# Substitutions in a minibinder against a TIGR02647 family protein

The target was a TIGR02647 family protein from Pseudomonadota.

Target sequence: MPFNKDIIEEMNLLKQFPLESTQAGLKIHSDAAPEAIEAMKRLFSKGLVSQEDGGYLTNHGIEISEQVQNVVRVLS

Starting binder sequence: SSNSPPRPGDTPVQYEFREFVTEQLRYQLREVVRARRKKKGLSPERIAALDQKHAAELAAAKEGKAFLRVLIRIKDEIRRLQ

Predicted complex (target, then binder):
């Protein structure tokens, strides 16, 4: 389903943000895969990351990213 | 519902996204746990009972810390299955 695929792409980005340092972040380069570029824009429009190409997680972004990463850790 | 209520400052879009993420994570956890229990040779009745218990615990987890504590407990329970 289209929006489930979109949500999964957004979750894949969220799991990549470092949670142990607020000075580290994640930036998507302009020649990255189009689906990753669009997913990061959607995260920005939702207020979960600081810039259209990523940057840092916002407070809401941290909460959701932590939940995603915790589940990935349990499943591994 | 089975998910956390909207948080102060959540936009409708943030609330909706959090709900979808939570649903996806619960589904993935349930399937992995179910597969591991089958591998350990638990009966279908025992698997169903554990699924119900964990679903109730996850639904009662109203915030991220409570959800994390339930995940850790489930992981420890699976680890203790020999």
């Amino acid at each position: 389903m289209p929006f489930n695929k979109d949500i999964i792409e957004e979750m894949n980005l969220l799991k990549q943000f470092p949670l142990e340092s607020t000075q580290a972040g994640l930036k998507i380069h302009s020649d990255a895969a189009p689906e990753a570029i669009e997913a990061m824009k959607r995260l920005f429009s939702k207020g979960l990351v600081s810039q259209e190409d990523g940057g840092y997680l916002t407070n809401h972004g941290i909460e959701i990213s932590e939940q995603v990463q915790n589940v990935v850790r349990v499943l591994s | 519902s089975s998910n956390s209520p909207p948080r102060p400052g959540d936009t409708p879009v943030q609330y909706e996204f959090r709900e979808f993420v939570t649903e996806q994570l619960r589904y993935q956890l349930r399937e992995v746990v179910r597969a591991r229990r089958k591998k350990k040779g638990l009966s279908p009745e025992r698997i169903a009972a554990l699924d119900q218990k964990h679903a109730a615990e996850l639904a009662a987890a109203k915030e991220g810390k409570a959800f994390l504590r339930v995940l850790i407990r489930i992981k420890d329970e699976i680890r203790r299955l020999q």

All structures and binding effects described here were computed predictions, and none should be taken as an experimental finding.

Trial 1. Adding K75F to the starting binder was predicted to make binding weaker. The substitution put an aromatic ring in place of a flexible, positively charged side chain on the binder's third helix. Neither version could be placed on the target with confidence, so there were no reliable contacts to explain the difference. The starting design remained the running best.

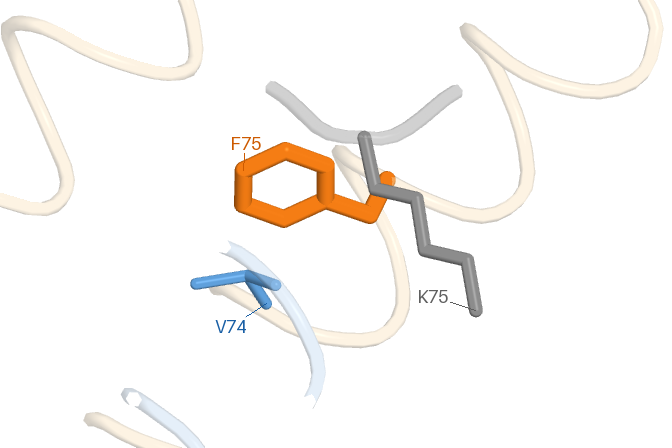
The K75F substitution and target V74, with the old side chain in gray, the new one in orange and the target residue in blue. Throughout, dashed lines are the polar contacts of just the one model drawn; the discussion ignores those that don't recur across predictions.

Trial 2. With D10E, predicted binding improved. While this binder loop carried aspartate, the complex had no dependable arrangement; with glutamate, the side chain lay against target H60. The charge was unchanged and the chain was one carbon longer, so the extra reach may have let the loop meet the histidine ring. D10E was carried forward.

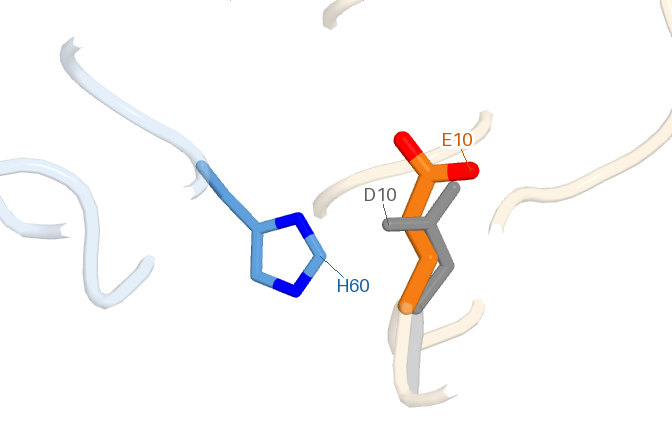
The D10E substitution, shown with target H60.

Trial 3. With Q24M in place, modelled binding fell sharply. In the running best, Q24 on the binder's first helix rested against target I8 and M11. Such greasy neighbors might seem to invite methionine, yet the variant could no longer be positioned reliably. That suggested a role for the polar amide of glutamine, which can donate and accept hydrogen bonds in a way methionine cannot. The binder kept Q24.

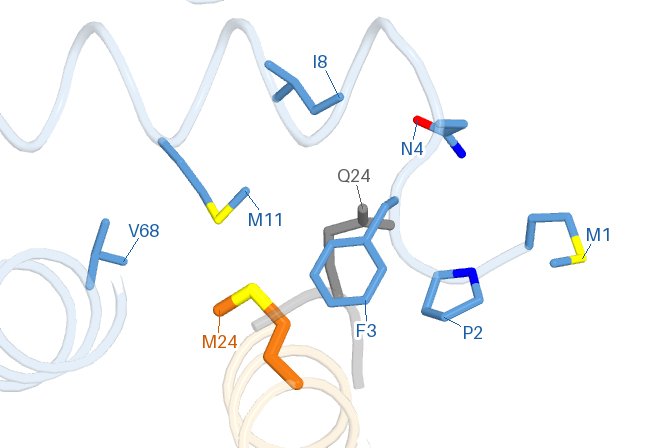
The Q24M substitution among target residues including P2, F3, N4, I8 and M11.

Trial 4. For the Y27L variant, computed affinity for the target was higher than for the running best. Tyrosine at this first-helix position had only grazed target M1, and leucine made no lasting contact with the target. Nearby, binder Q24 also lost its packing against target I8. The contacts therefore did not explain the gain. Y27L joined D10E in the running best.

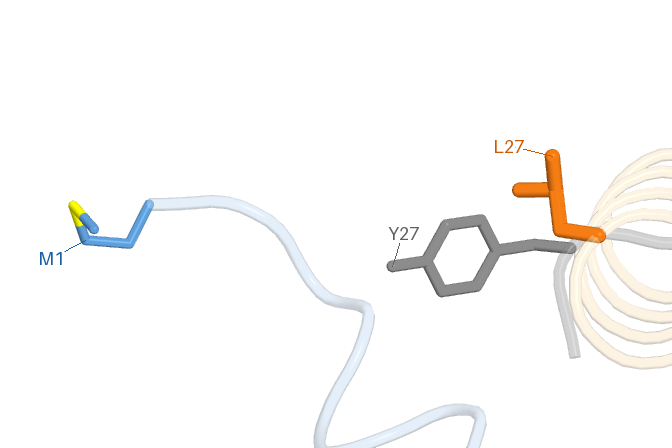
The Y27L substitution, shown with target M1.

Trial 5. Given R7D, the variant was expected to fall far short of the running best in binding the target. From a binder loop, R7 had lain along target E63 and formed a salt bridge with it. With aspartate there, the placement of the binder became uncertain. The likely reason was that a short, negative side chain both gave up the salt bridge and brought a like charge toward the target's glutamate. R7 stayed.

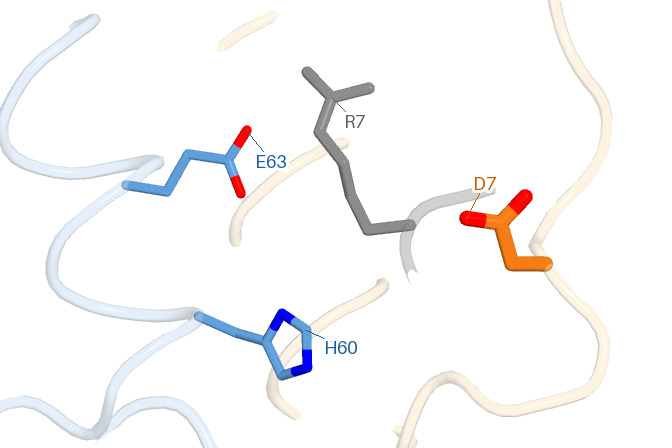
The R7D variant laid onto the earlier design's pose, with target H60 and E63.

Trial 6. The model suggested that Q14M left affinity for the target much lower than before. Q14, on the binder's first helix, had made a hydrogen bond to the backbone of target K46 while leaning on target H60. Methionine packed against target K46, G47 and H60, but the hydrogen bond was gone. Broader packing was apparently a poor exchange for that specific polar contact, and the substitution was dropped.

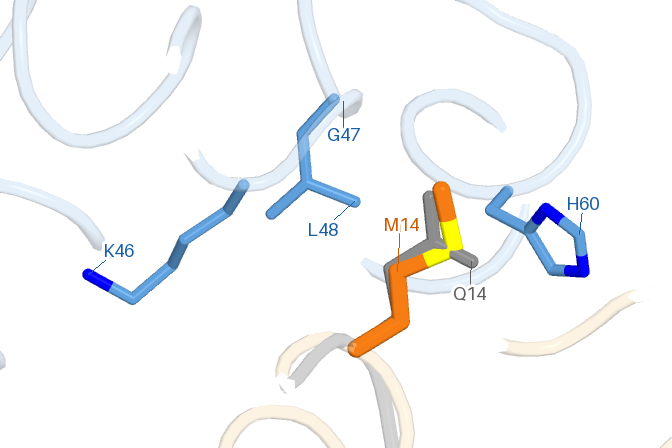
The Q14M substitution with target K46, G47, L48 and H60.

Trial 7. Adding V33F to the binder was predicted to make binding tighter. Valine, farther along the first helix, had made no consistent contact with the target, whereas phenylalanine reached target L75. Binder L29 also gained packing against target V71. The larger side chain probably spanned a gap that valine could not, covering more of the nonpolar face of this target helix. V33F was carried forward.

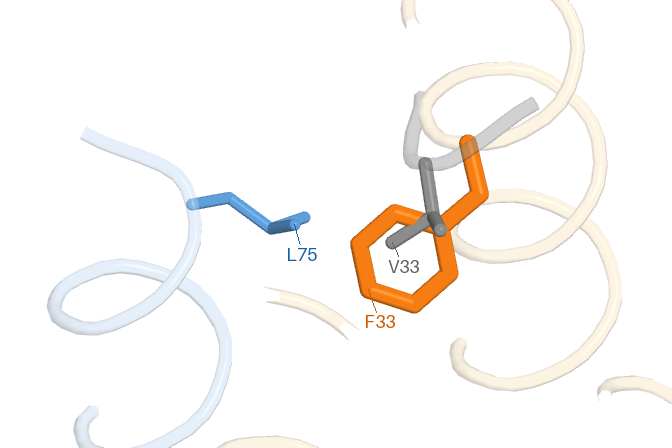
The V33F substitution, shown with target L75.

Trial 8. With E10Q, predicted binding weakened greatly. Both side chains at this binder loop position lay against target H60. Elsewhere, binder R18 gained a salt bridge with target E63, and binder Q24 lost a hydrogen bond to target N4. Glutamine has about the length of glutamate without its charge, so the charge may have mattered, although the distant changes could also have contributed. Together with the earlier result for aspartate, this pointed to a need for both reach and negative charge. The binder kept E10.

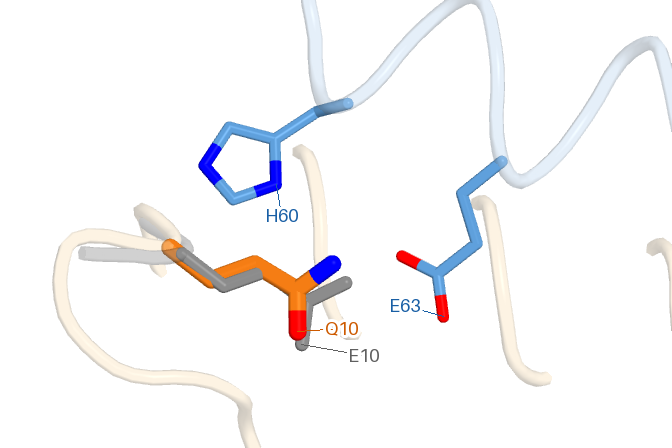
The E10Q substitution with target H60 and E63.

Trial 9. With K75F in place, this time on a running best that carried D10E+Y27L+V33F, modelled binding fell steeply. Here the role of the third-helix lysine could be seen: it rested on target V74 and gave a hydrogen bond to that residue's backbone. The phenylalanine variant had no trustworthy placement. Its ring could not supply that hydrogen bond, which may be why the substitution fared poorly in both backgrounds. K75 was retained.

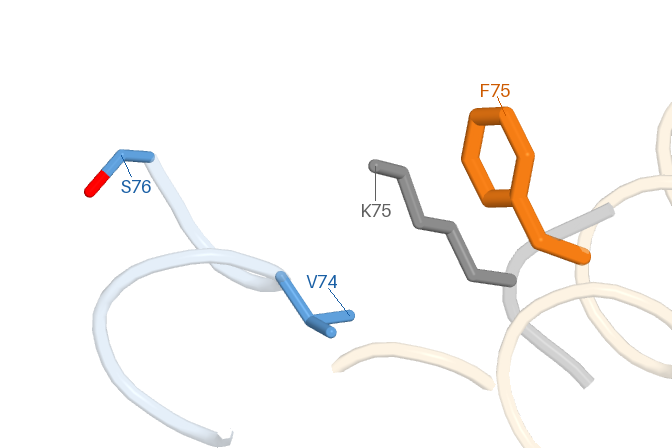
The K75F substitution with target V74 and S76.

Trial 10. The T22M variant had a higher computed affinity for the target than the running best. Threonine on the binder's first helix had made a hydrogen bond to target Q67, and methionine packed against the same residue instead. A hydrogen bond that competes with water can be worth little, so a long nonpolar side chain lying along the glutamine may have offered more. The contrast with Q14M suggested that the value of such a trade depended on the site. T22M was carried forward.

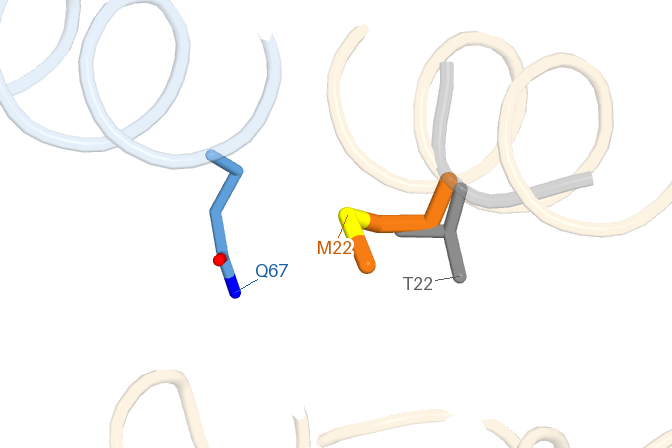
The T22M substitution, shown with target Q67.

Trial 11. Given F67R, the variant was expected to bind the target far less well than the running best. F67, on the binder's third helix, had only brushed target Q67 and V71, and arginine kept just a faint touch on Q67. The larger changes came elsewhere: binder Q24 lost its hydrogen bond to target N4 and its packing against target M11, while binder F33 parted from target L75. A charged side chain beside this nonpolar surface may have shifted how the whole binder sat. F67 stayed.

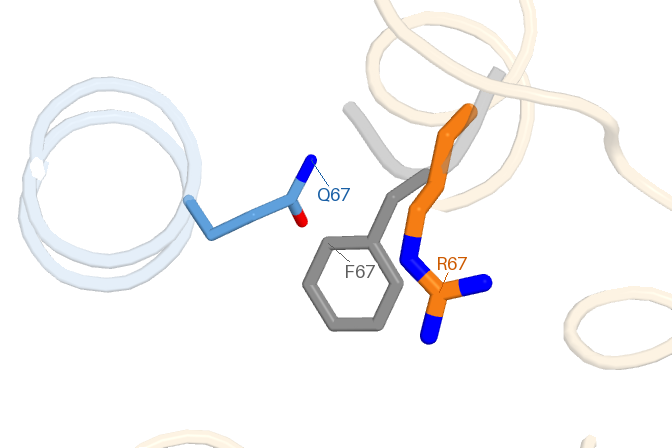
The F67R substitution with target Q67, the old binder laid onto the new pose.

Trial 12. The model suggested that L25I left affinity for the target about where it was. From the binder's first helix, leucine had contacted target M11, Q67, V68 and V71, of which isoleucine kept M11 and V71. Binder L29 also lost target V71, and binder V32 lost target L75. In return, the backbone of binder G64 gained a hydrogen bond to target Q67, and binder L68 and I72 met target V71 and V74, respectively. The losses and gains seemed to cancel, and the running best kept L25.

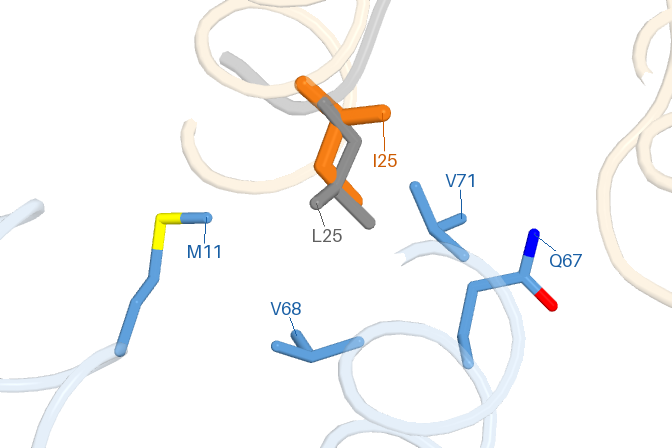
The L25I substitution with target M11, Q67, V68 and V71.

Trial 13. Adding Q28I+L29A to the binder's first helix was predicted to make binding tighter. Q28 had had no steady partner, whereas isoleucine settled against target F3. L29 had contacted target V71 and L75, and alanine kept only L75. The contacts around the target's N-terminal loop changed too: binder E23 met target M1, and binder Q24 gained packing against target F3 and a hydrogen bond to the backbone of target P2, while losing its bond to target N4. Binder L25 lost contact with target Q67. A closer fit to that loop plausibly explained the gain, but neither substitution was tried alone, so neither could take the credit. Both were carried forward.

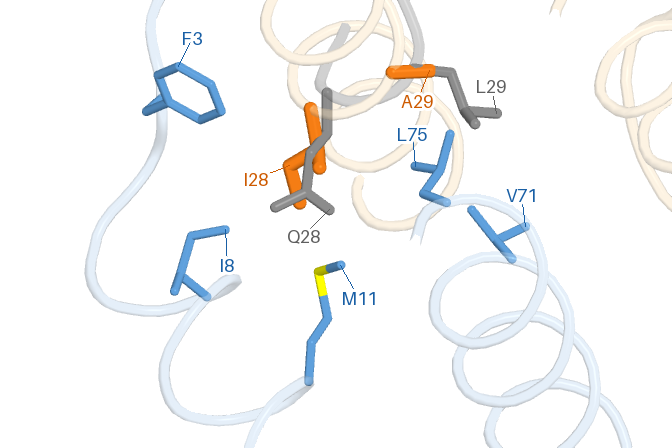
The Q28I+L29A substitutions with target F3, I8, M11, V71 and L75.

Trial 14. With F20L, predicted binding held roughly steady. Phenylalanine on the binder's first helix had rested against target I7, and leucine did the same. An aliphatic side chain seemed to serve this small hydrophobic contact as well as an aromatic ring did. With no clear gain, the running best kept F20.

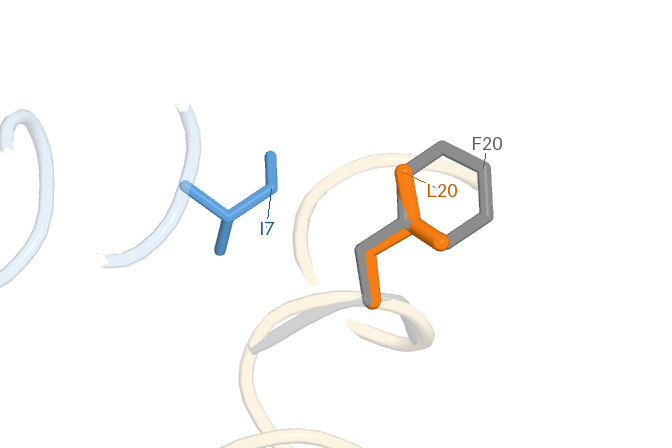
The F20L substitution, shown with target I7.

Trial 15. With L25F+I28N in place on the first helix, modelled binding fell. Phenylalanine kept leucine's contacts with target M11, V68 and V71 and added Q67, while asparagine gave up target F3 and only skimmed target L75. Binder R36 gained a hydrogen bond to the backbone of target S76, but binder F17, V21 and M22 lost their packing against target L43, I64 and Q67, respectively. The bulkier ring may have lifted part of the helix away, or the polar asparagine may have cost a useful hydrophobic contact; this trial could not separate the two. Neither substitution was kept.

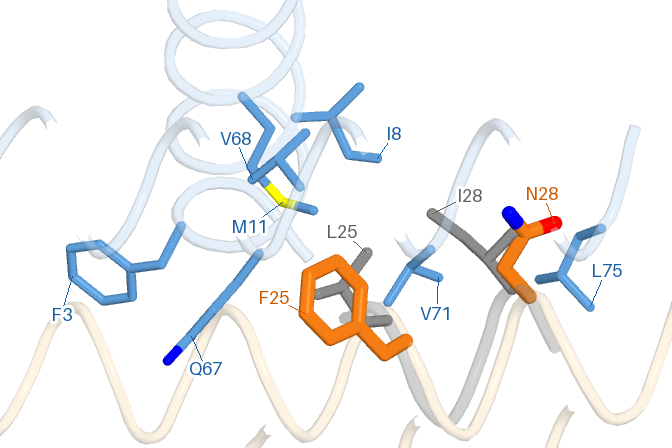
The L25F+I28N substitutions among target residues including F3, M11, Q67, V68, V71 and L75.

Trial 16. For the F20V variant, computed affinity for the target was similar to that of the running best. Even the small valine still reached target I7 from the first helix, although binder Q24 lost its packing against target I8. Since phenylalanine, leucine and valine all fared alike, size appeared to matter little among the nonpolar side chains tried here. F20 again stayed.

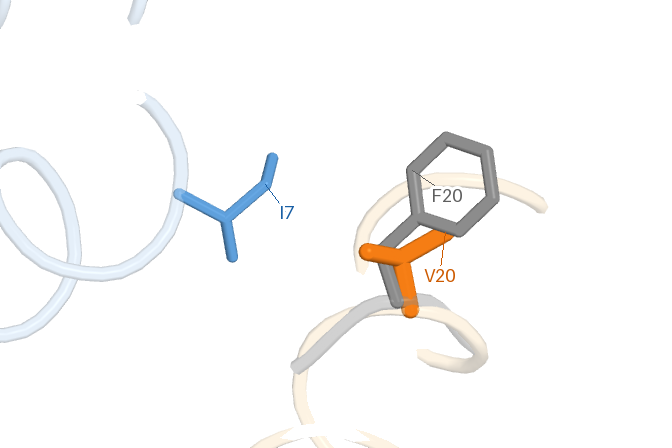
The F20V substitution, shown with target I7.

Trial 17. Given Q14N, the variant was expected to fall short of the running best in binding the target. Asparagine preserved the hydrogen bond from the binder's first helix to the backbone of target K46, but it no longer lay against target H60. Binder E10 lost H60 as well, binder V13 lost target K46, and binder E31 lost target F3, while binder L25 regained target Q67. Methionine had kept the packing without the bond, and asparagine kept the bond without the packing, so glutamine probably suited this site by supplying both. Q14 was retained.

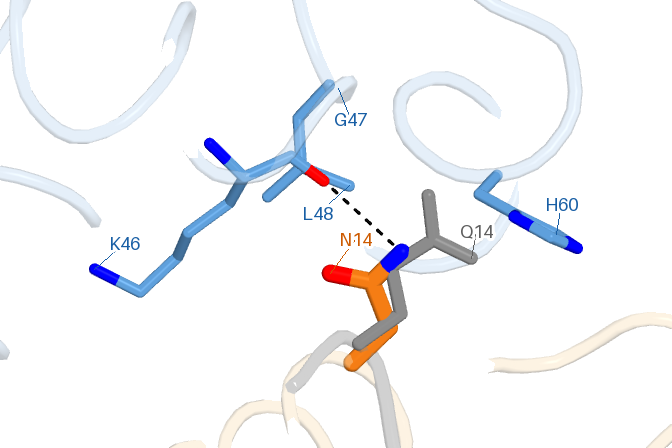
The Q14N substitution with target K46, G47, L48 and H60.

Trial 18. The model suggested that R46E left affinity for the target essentially unchanged. This position lay on the binder's second helix, where neither arginine nor glutamate made a persistent contact with the target. Unlike the charge reversal at binder R7, this one broke no salt bridge across the interface, which likely explained why it made so little difference. It was not carried forward.

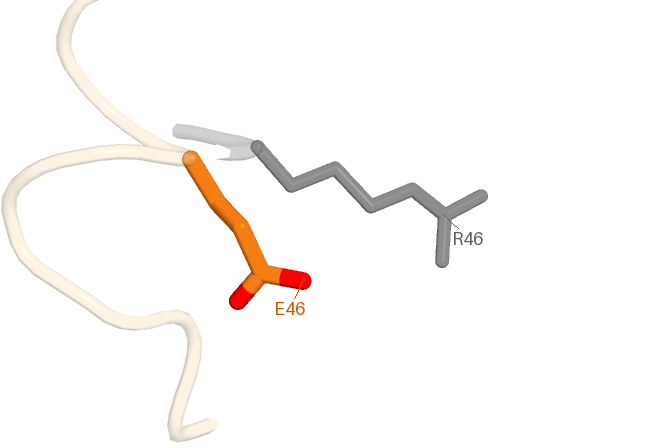
The R46E substitution, with no target residue close enough to be drawn.

The best design overall was the one from trial 13, which differed from the start by D10E+T22M+Y27L+Q28I+L29A+V33F. It was predicted to bind far better than the starting design, and its interface was modelled with confidence.

Final binder sequence: SSNSPPRPGETPVQYEFREFVMEQLRLIAREVFRARRKKKGLSPERIAALDQKHAAELAAAKEGKAFLRVLIRIKDEIRRLQ

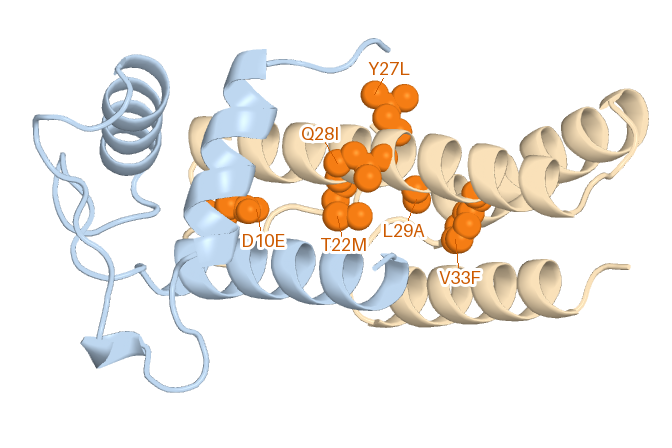
The whole final complex, with the target in pale blue, the binder in pale orange and the side chains that differ from the start as orange spheres.

What the predictions favored against this target was, first, a long and mostly nonpolar face on the binder's first helix. In the final model, binder F17 sat among target I7, E10, L14, L43, K46, L48 and I64, and binder V21 met target M11 and I64, although neither position was varied. Leucine or isoleucine served at binder position 25, against target M11 and V71. Methionine was preferred at position 22, along target Q67, and phenylalanine at position 33, against target L75. Binder I28 and A29 were favored as a pair, and binder L27 and I28 both ended up against target F3. Position 20 accepted each nonpolar side chain tried. From the third helix, binder F67, L68, L71 and I72 covered the patch around target V71, V74 and L75.

Around that face, the predictions favored polar side chains of particular length and charge: arginine at binder position 7 for target E63, glutamate at 10 for target H60, glutamine at 14 for target H60 and the backbone of K46, glutamine at 24 for the target's N-terminal loop, and lysine at 75 for the backbone of target V74. They argued against replacing binder Q14, Q24 or K75 with purely hydrophobic residues, shortening binder E10 or Q14, removing the charge of binder E10, reversing that of R7, putting arginine at position 67, or combining L25F with I28N.